# Fitting a minibinder to a fungal deaminase

The starting design is an 85-residue helical minibinder that rests against loops of its target, the 2-iminobutanoate/2-iminopropanoate deaminase of Pleosporineae. All structures and binding outcomes here are computed, not measured.

Target: MSRKTVYTKDAPTAPLNASQAVVCNGMVHCSGNLALEETMQIVAGGIQAETRRVLENLSTILKAAGSSLASVIKLNIFIISMDDFKAMNDVYNEFFSKFDQKPCRTCVPVPQLAFGAKVEMDCVAILDPPSAKL

Starting binder: MSDLDDQEKDAIKAVINFAKRNFPSEDDRKEFVEMFVELLEILKKSGDEENEERVRQQHRQMLKLVKKNGGNVKLFLDFFKYLVQ

Structure prediction before any mutation:
Amino acid sequence: MSRKTVYTKDAPTAPLNASQAVVCNGMVHCSGNLALEETMQIVAGGIQAETRRVLENLSTILKAAGSSLASVIKLNIFIISMDDFKAMNDVYNEFFSKFDQKPCRTCVPVPQLAFGAKVEMDCVAILDPPSAKL
Amino acid sequence: MSDLDDQEKDAIKAVINFAKRNFPSEDDRKEFVEMFVELLEILKKSGDEENEERVRQQHRQMLKLVKKNGGNVKLFLDFFKYLVQ
């Protein structure tokens, strides 16, 4: 029994050739997430609005998998322009500064993202204990 | 038609919502959604060259219907690329 596909209707659908996340060996592997609304459009408001929605979407998927943002061990950030790094990072810190254990992180610029998005993130997390309160 | 998983159902919902917003003709809305459902069956087969051509043909037919109805071509191309390609 090596892996389990994660699905929740409360986060944007993944591409048809991918899953929102996969659980394997006590680890949650999340696909890249964009700041998509249910209309399949990127949220308005620029890099900070997109960063917030991406992290909210990841949190939702992690919860469906039995994990949480607190349990993220690695996070990859793909950003269109490093000019947005400070503004993106301000929102990132709203979500992560309260955790004692910070994830590993990579942030790199990319030429283009789907839907003309400004930022995309994926992550790897450990599972929360079964009896843990969230 | 094979059993649809939850992810496929969500993708169909997105296509239905696009069609409602972009197609004044109910017949064209129904046709567009049916084309997408047929595309899902094509995608379940292995990715040989014949199936890739069928996907391209379906994409062209769906795009033609969007244009016929004066729909949002950019949004269609974005979500088709994201969901399917």

On binder helix 1, Gln7 hydrogen-bonds to the target's backbone, and Asp10 to its Tyr7. Helix 2 sets Leu40 against the target's Leu16, while helix 4 lies across target Pro15, Met40 and Phe115. Each mutant changes the current lead, the best binder so far.

## Mutant 1

Q: Phe79, on helix 4, rests on the target's Phe115. Does changing phenylalanine 79 to methionine enhance predicted binding?

A: Yes, and this becomes the current lead. Met79 lies against target Met40 instead. A flexible chain may fit this nonpolar patch better than a rigid ring.

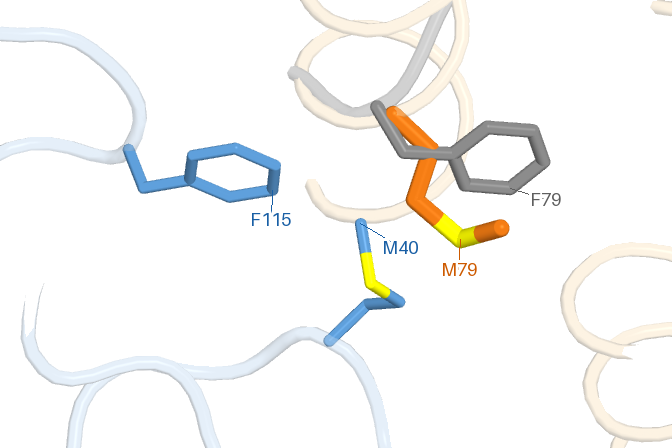
Phenylalanine 79 (gray) to methionine (orange), with target Met40 and Phe115 (blue). Here and below, any dashes link polar atoms that lie close in one sampled model; the description keeps to bonds found in a majority of the models.

## Mutant 2

Q: On helix 1, Glu8 grazes target Leu16, and Asp10 bonds to target Tyr7. Would glutamate 8 to aspartate plus aspartate 10 to glutamate hurt the predicted grip?

A: Yes, it weakens. Glu10 keeps the hydrogen bond and also reaches target Lys9, while Asp8 remains marginal. These contacts don't explain the loss.

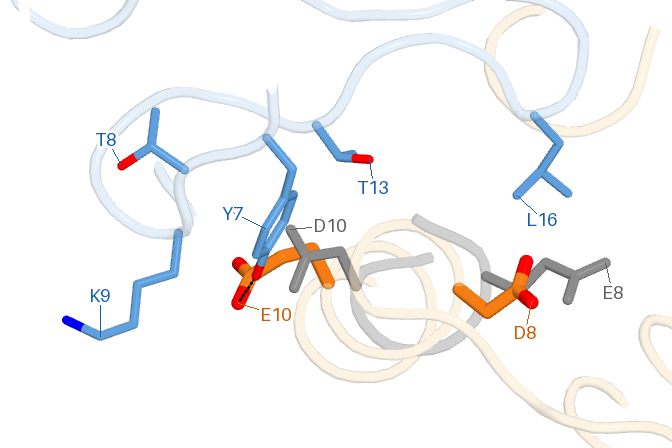
Glutamate 8 to aspartate and aspartate 10 to glutamate, near target Tyr7, Lys9 and Leu16.

## Mutant 3

Q: Beside Asp10 and its bond to target Tyr7, Ala11 touches target Leu16. Judge aspartate 10 to glycine with alanine 11 to valine: does predicted binding drop?

A: No, it climbs, and both changes enter the current lead. Gly10 gives up the hydrogen bond, but Val11 spans target Thr13 and Leu16. Met79 gains target Phe115, and binder Tyr82 trades target Leu36 for Ala114. Closer nonpolar packing may outweigh the lost bond, though neither change can be credited alone.

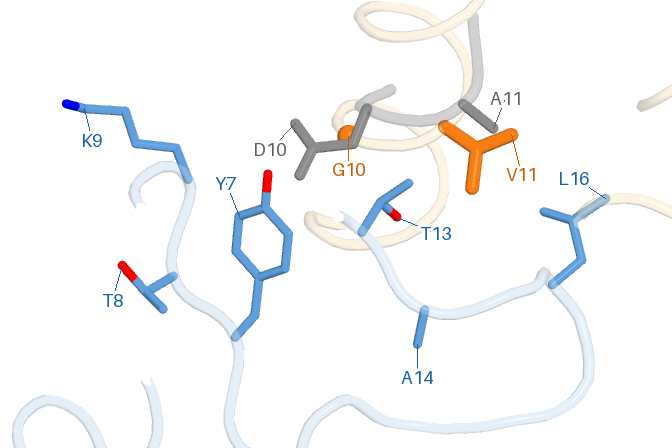
Aspartate 10 to glycine and alanine 11 to valine, near target Tyr7, Thr13 and Leu16.

## Mutant 4

Q: Val11 meets target Thr13 and Leu16; Tyr82, on helix 4, covers target Pro15, Met40, Ala114 and Phe115. With valine 11 to leucine and tyrosine 82 to histidine, would predicted binding suffer?

A: Yes, it would. Leu11 loses Thr13, and the smaller, more polar His82 loses Met40 and Ala114. Either loss of packing could be responsible.

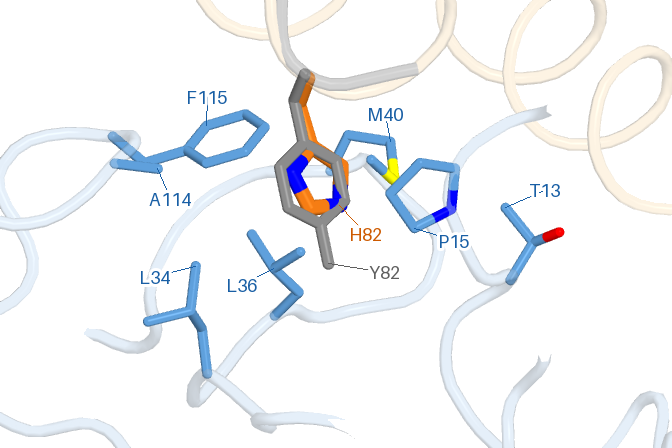
Tyrosine 82 to histidine, near target Pro15, Met40, Ala114 and Phe115.

## Mutant 5

Q: Asp6, on helix 1, leans on target Tyr7. How would you describe the predicted impact of aspartate 6 to asparagine?

A: Negligible, most likely, so the current lead stays. Asn6 makes the same contact, suggesting that the charge is dispensable.

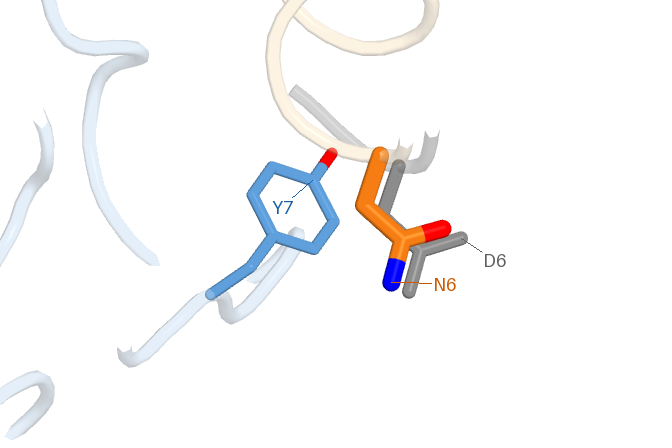
Aspartate 6 to asparagine, beside target Tyr7.

## Mutant 6

Q: Gln7 bonds to the target backbone at Pro15 and Ala18. Does glutamine 7 to histidine enhance predicted binding?

A: No, it is essentially unaltered. His7 bonds to the target backbone at Ala14 and Pro15 and touches Leu16. Another hydrogen-bonding side chain can apparently serve here.

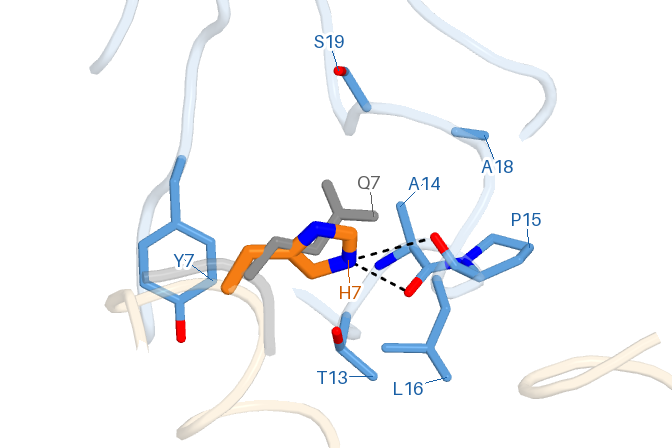
Glutamine 7 to histidine, near target Ala14, Pro15 and Ala18.

## Mutant 7

Q: Val11 sits on target Thr13 and Leu16, and Val84, ending helix 4, brushes that leucine. Would valine 11 to isoleucine plus valine 84 to isoleucine hurt the predicted grip?

A: No, it should hold steady. Ile11 keeps both partners. Ile84 has no lasting contact, but there was little to lose.

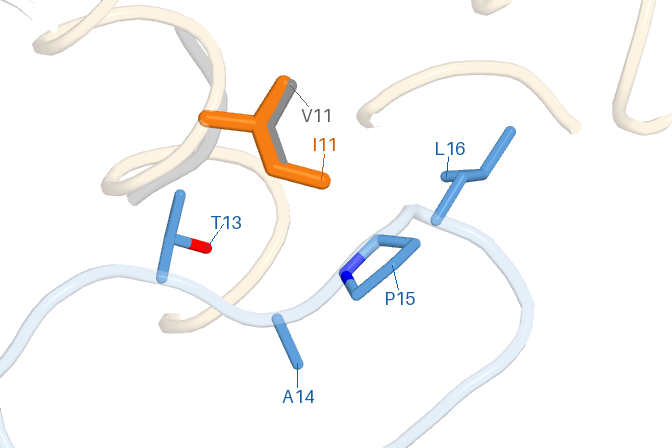
Valine 11 to isoleucine, near target Thr13 and Leu16.

## Mutant 8

Q: Val84 only skims target Leu16. Judge valine 84 to leucine: does predicted binding drop?

A: No, it holds steady. Leu84 settles against Leu16, and binder Gln7 rearranges its hydrogen bonds. Extra contact at this edge seems to add little.

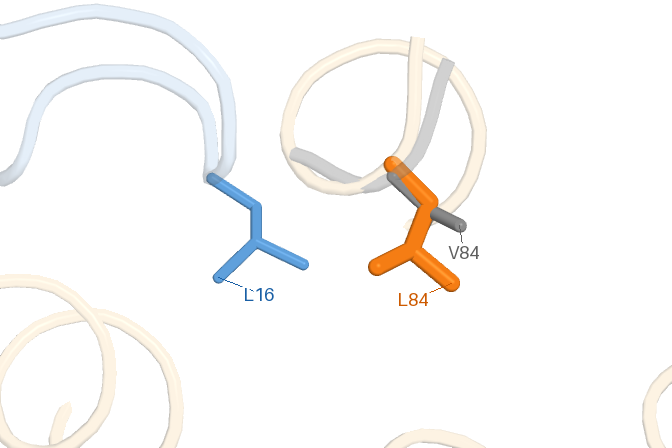
Valine 84 to leucine, beside target Leu16.

## Mutant 9

Q: Val11 bridges target Thr13 and Leu16. With valine 11 to isoleucine alone, would predicted binding suffer?

A: No, it would stay level. Ile11 retains both contacts, perhaps because, like valine, it branches next to the backbone.

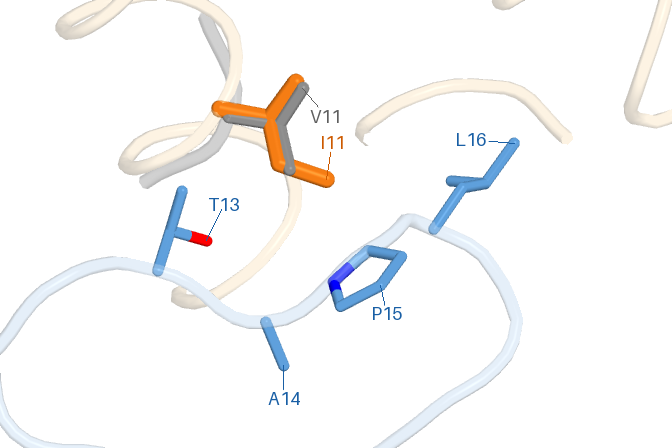
Valine 11 to isoleucine, with target Thr13, Pro15 and Leu16.

## Mutant 10

Q: Gln7 bonds to the target backbone, and Val84 grazes target Leu16. What is the predicted impact of glutamine 7 to methionine with valine 84 to alanine?

A: Negative, most likely. Met7 touches target Tyr7, Ala14 and Ser19 but cannot donate hydrogen bonds, while Ala84 remains marginal. Since position 84 has tolerated other changes, the lost bonds are the likelier cause.

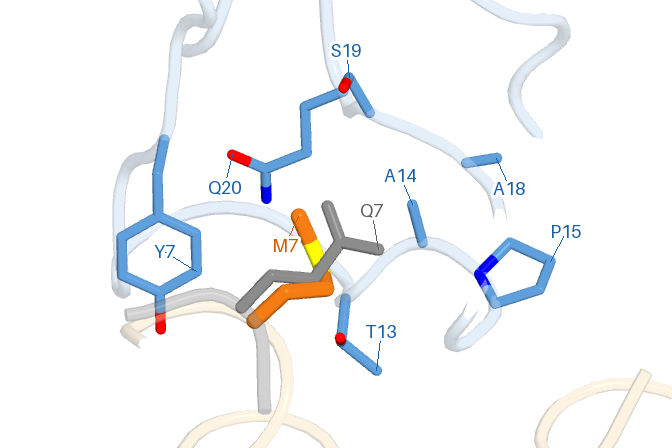
Glutamine 7 to methionine, near target Tyr7, Ala14, Pro15, Ala18 and Ser19.

## Mutant 11

Q: Leu43, on helix 2, skims target Leu16, and Tyr82 covers the patch around target Met40. Do leucine 43 to valine and tyrosine 82 to arginine enhance predicted binding?

A: No, it is greatly diminished. Val43 loses touch with the target. Arg82 bonds to the backbone of target Thr13 and reaches Leu36, but abandons Met40 and Ala114. A charge probably suits this greasy patch poorly, though Val43 may share the blame.

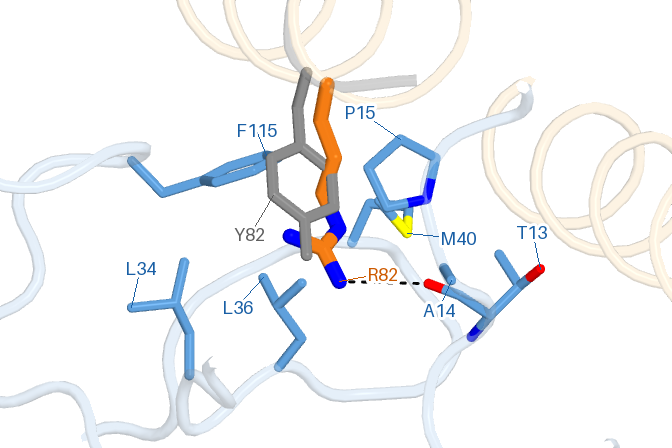
Tyrosine 82 to arginine, near target Thr13, Pro15, Leu36, Met40 and Phe115.

## Mutant 12

Q: Val84 lightly touches target Leu16. Would valine 84 to threonine hurt the predicted grip?

A: No, it should hold. Thr84 is just as peripheral, which may be why its hydroxyl is tolerated.

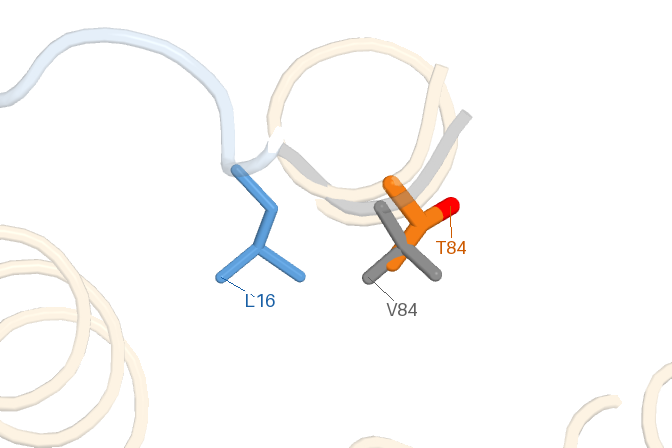
Valine 84 to threonine, beside target Leu16.

## Mutant 13

Q: Glu8 grazes target Leu16, and Gly10 grazes target Tyr7 and Thr13. Judge glutamate 8 to leucine with glycine 10 to tyrosine: does predicted binding drop?

A: Yes, steeply. Leu8 remains marginal, while Tyr10 presses on target Tyr7, Thr8 and Lys9. Its bulk may keep helix 1 from seating well, although position 8 changes too.

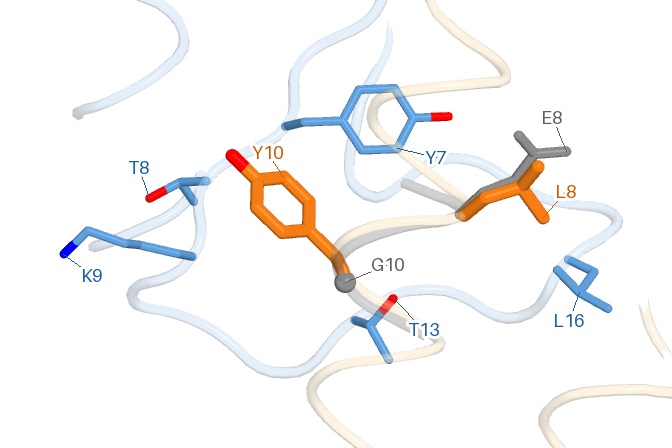
Glutamate 8 to leucine and glycine 10 to tyrosine, near target Tyr7, Thr8, Lys9 and Leu16.

## Mutant 14

Q: Leu83, on helix 4, nestles against target Met40 and forms a backbone-to-backbone hydrogen bond with target Leu16. With leucine 83 to aspartate, would predicted binding suffer?

A: Yes, severely. Asp83 loses both interactions and merely brushes target Pro15 and Leu16. Leucine's nonpolar packing probably holds the backbone in bonding position, which a short, charged side chain cannot do.

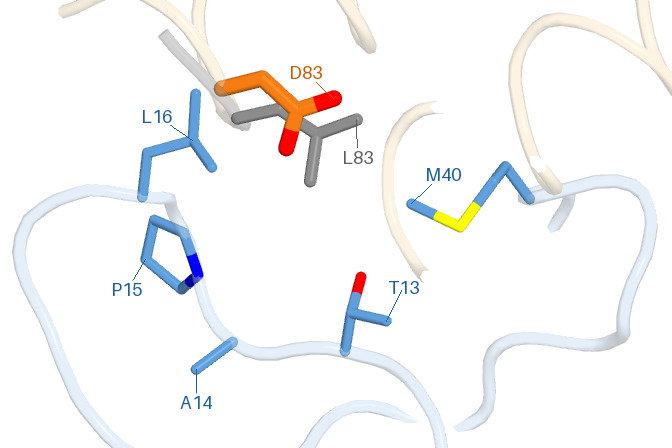
Leucine 83 to aspartate, near target Pro15, Leu16 and Met40.

## Mutant 15

Q: Asn17, on helix 1, hardly reaches target Glu38. How would you describe the predicted impact of asparagine 17 to isoleucine?

A: Positive, most likely, and this becomes the current lead. Ile17 lies against target Glu38 and Thr39. Even polar residues offer carbon surfaces, and isoleucine probably covers them better.

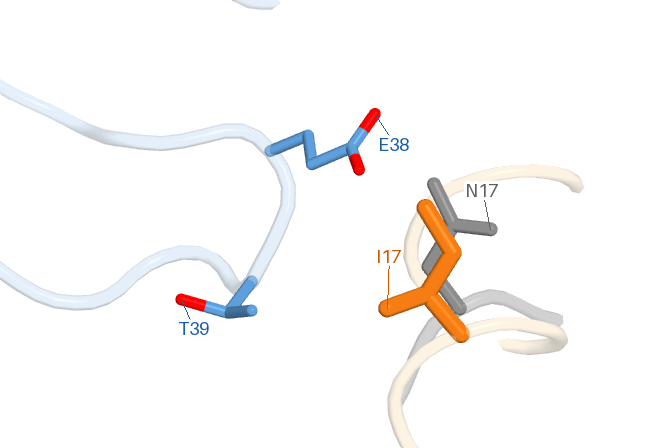
Asparagine 17 to isoleucine, with target Glu38 and Thr39.

## Mutant 16

Q: The binder's Ala14, on helix 1, touches target Met40. Does alanine 14 to valine enhance predicted binding?

A: No, it is essentially unaltered. Val14 keeps that contact without adding partners. Binder Met79 slips off target Phe115, as it does in several other neutral mutants.

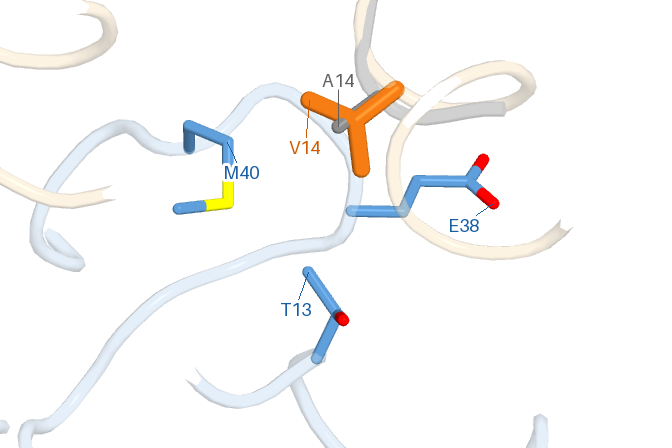
Alanine 14 to valine, near target Thr13, Glu38 and Met40.

## Mutant 17

Q: Binder Ala14 meets target Met40, and Asp78, on helix 4, meets target Phe115. Would alanine 14 to valine plus aspartate 78 to glutamate hurt the predicted grip?

A: No, it should hold steady. Both keep their partners. Val14 alone is neutral, so the longer acid appears neutral too.

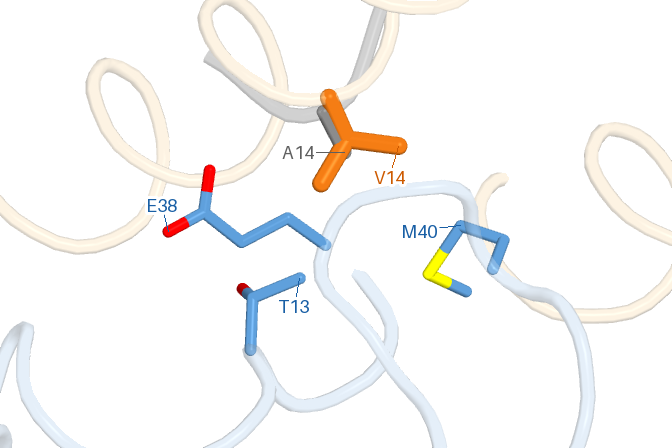
Alanine 14 to valine, again with target Thr13, Glu38 and Met40.

## Mutant 18

Q: Leu4 and Ser25 sit in binder loops with no stable target contact. Judge leucine 4 to phenylalanine with serine 25 to aspartate: does predicted binding drop?

A: No, it stays level, presumably because neither new residue engages the target either.

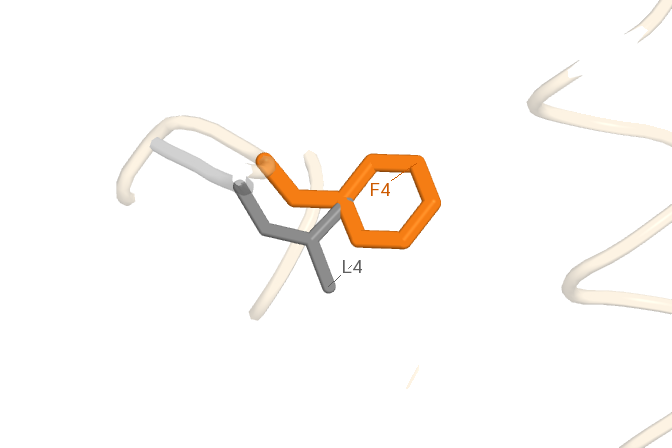
Leucine 4 to phenylalanine, with no target residue near enough to draw.

## Mutant 19

Q: Arg29, on helix 2, is off the interface, and Asp78 rests on target Phe115. With arginine 29 to glutamine and aspartate 78 to glutamate, would predicted binding suffer?

A: No, it would hold steady. Gln29 stays clear of the target. Glu78 adds a hydrogen bond to Phe115's backbone, with no evident net benefit.

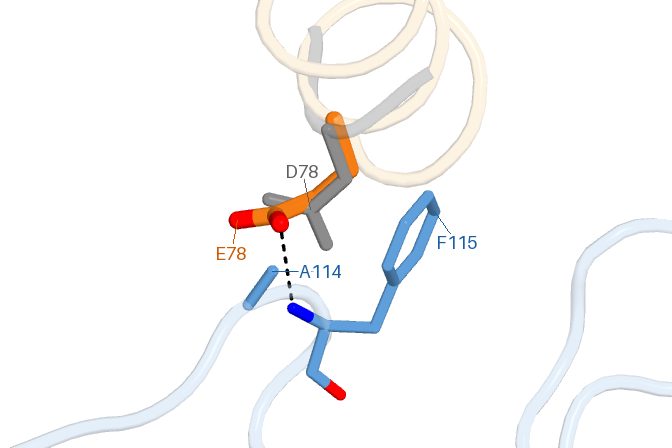
Aspartate 78 to glutamate, near target Ala114 and Phe115.

## What this target wants

The best design is mutant 15, which carries phenylalanine 79 to methionine, aspartate 10 to glycine, alanine 11 to valine and asparagine 17 to isoleucine. It is predicted to bind far better than the start, and its interface is modelled with confidence.

Final binder: MSDLDDQEKGVIKAVIIFAKRNFPSEDDRKEFVEMFVELLEILKKSGDEENEERVRQQHRQMLKLVKKNGGNVKLFLDMFKYLVQ

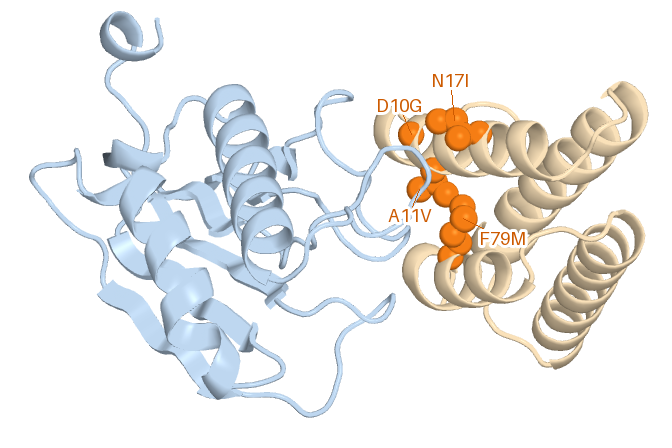
The final complex, with the target pale blue, the binder pale orange and side chains that differ from the start as orange spheres.

The predictions favor nonpolar cover over the target's Pro15, Met40 and Phe115, supplied by Met79, Tyr82 and Leu83 on helix 4. Leu83 also secures a backbone hydrogen bond to target Leu16.

On helix 1, they favor a hydrogen-bond donor at position 7 (glutamine or histidine), glycine at 10 together with valine or isoleucine at 11, and isoleucine at 17 against target Glu38 and Thr39. Positions 6, 14, 78 and 84 accept conservative changes without predicted gain.

Above all, the predictions argue against aspartate at 83. From paired changes, and so less firmly, they also warn against histidine or arginine at 82, large side chains at 10, and giving up the hydrogen bonds at 7.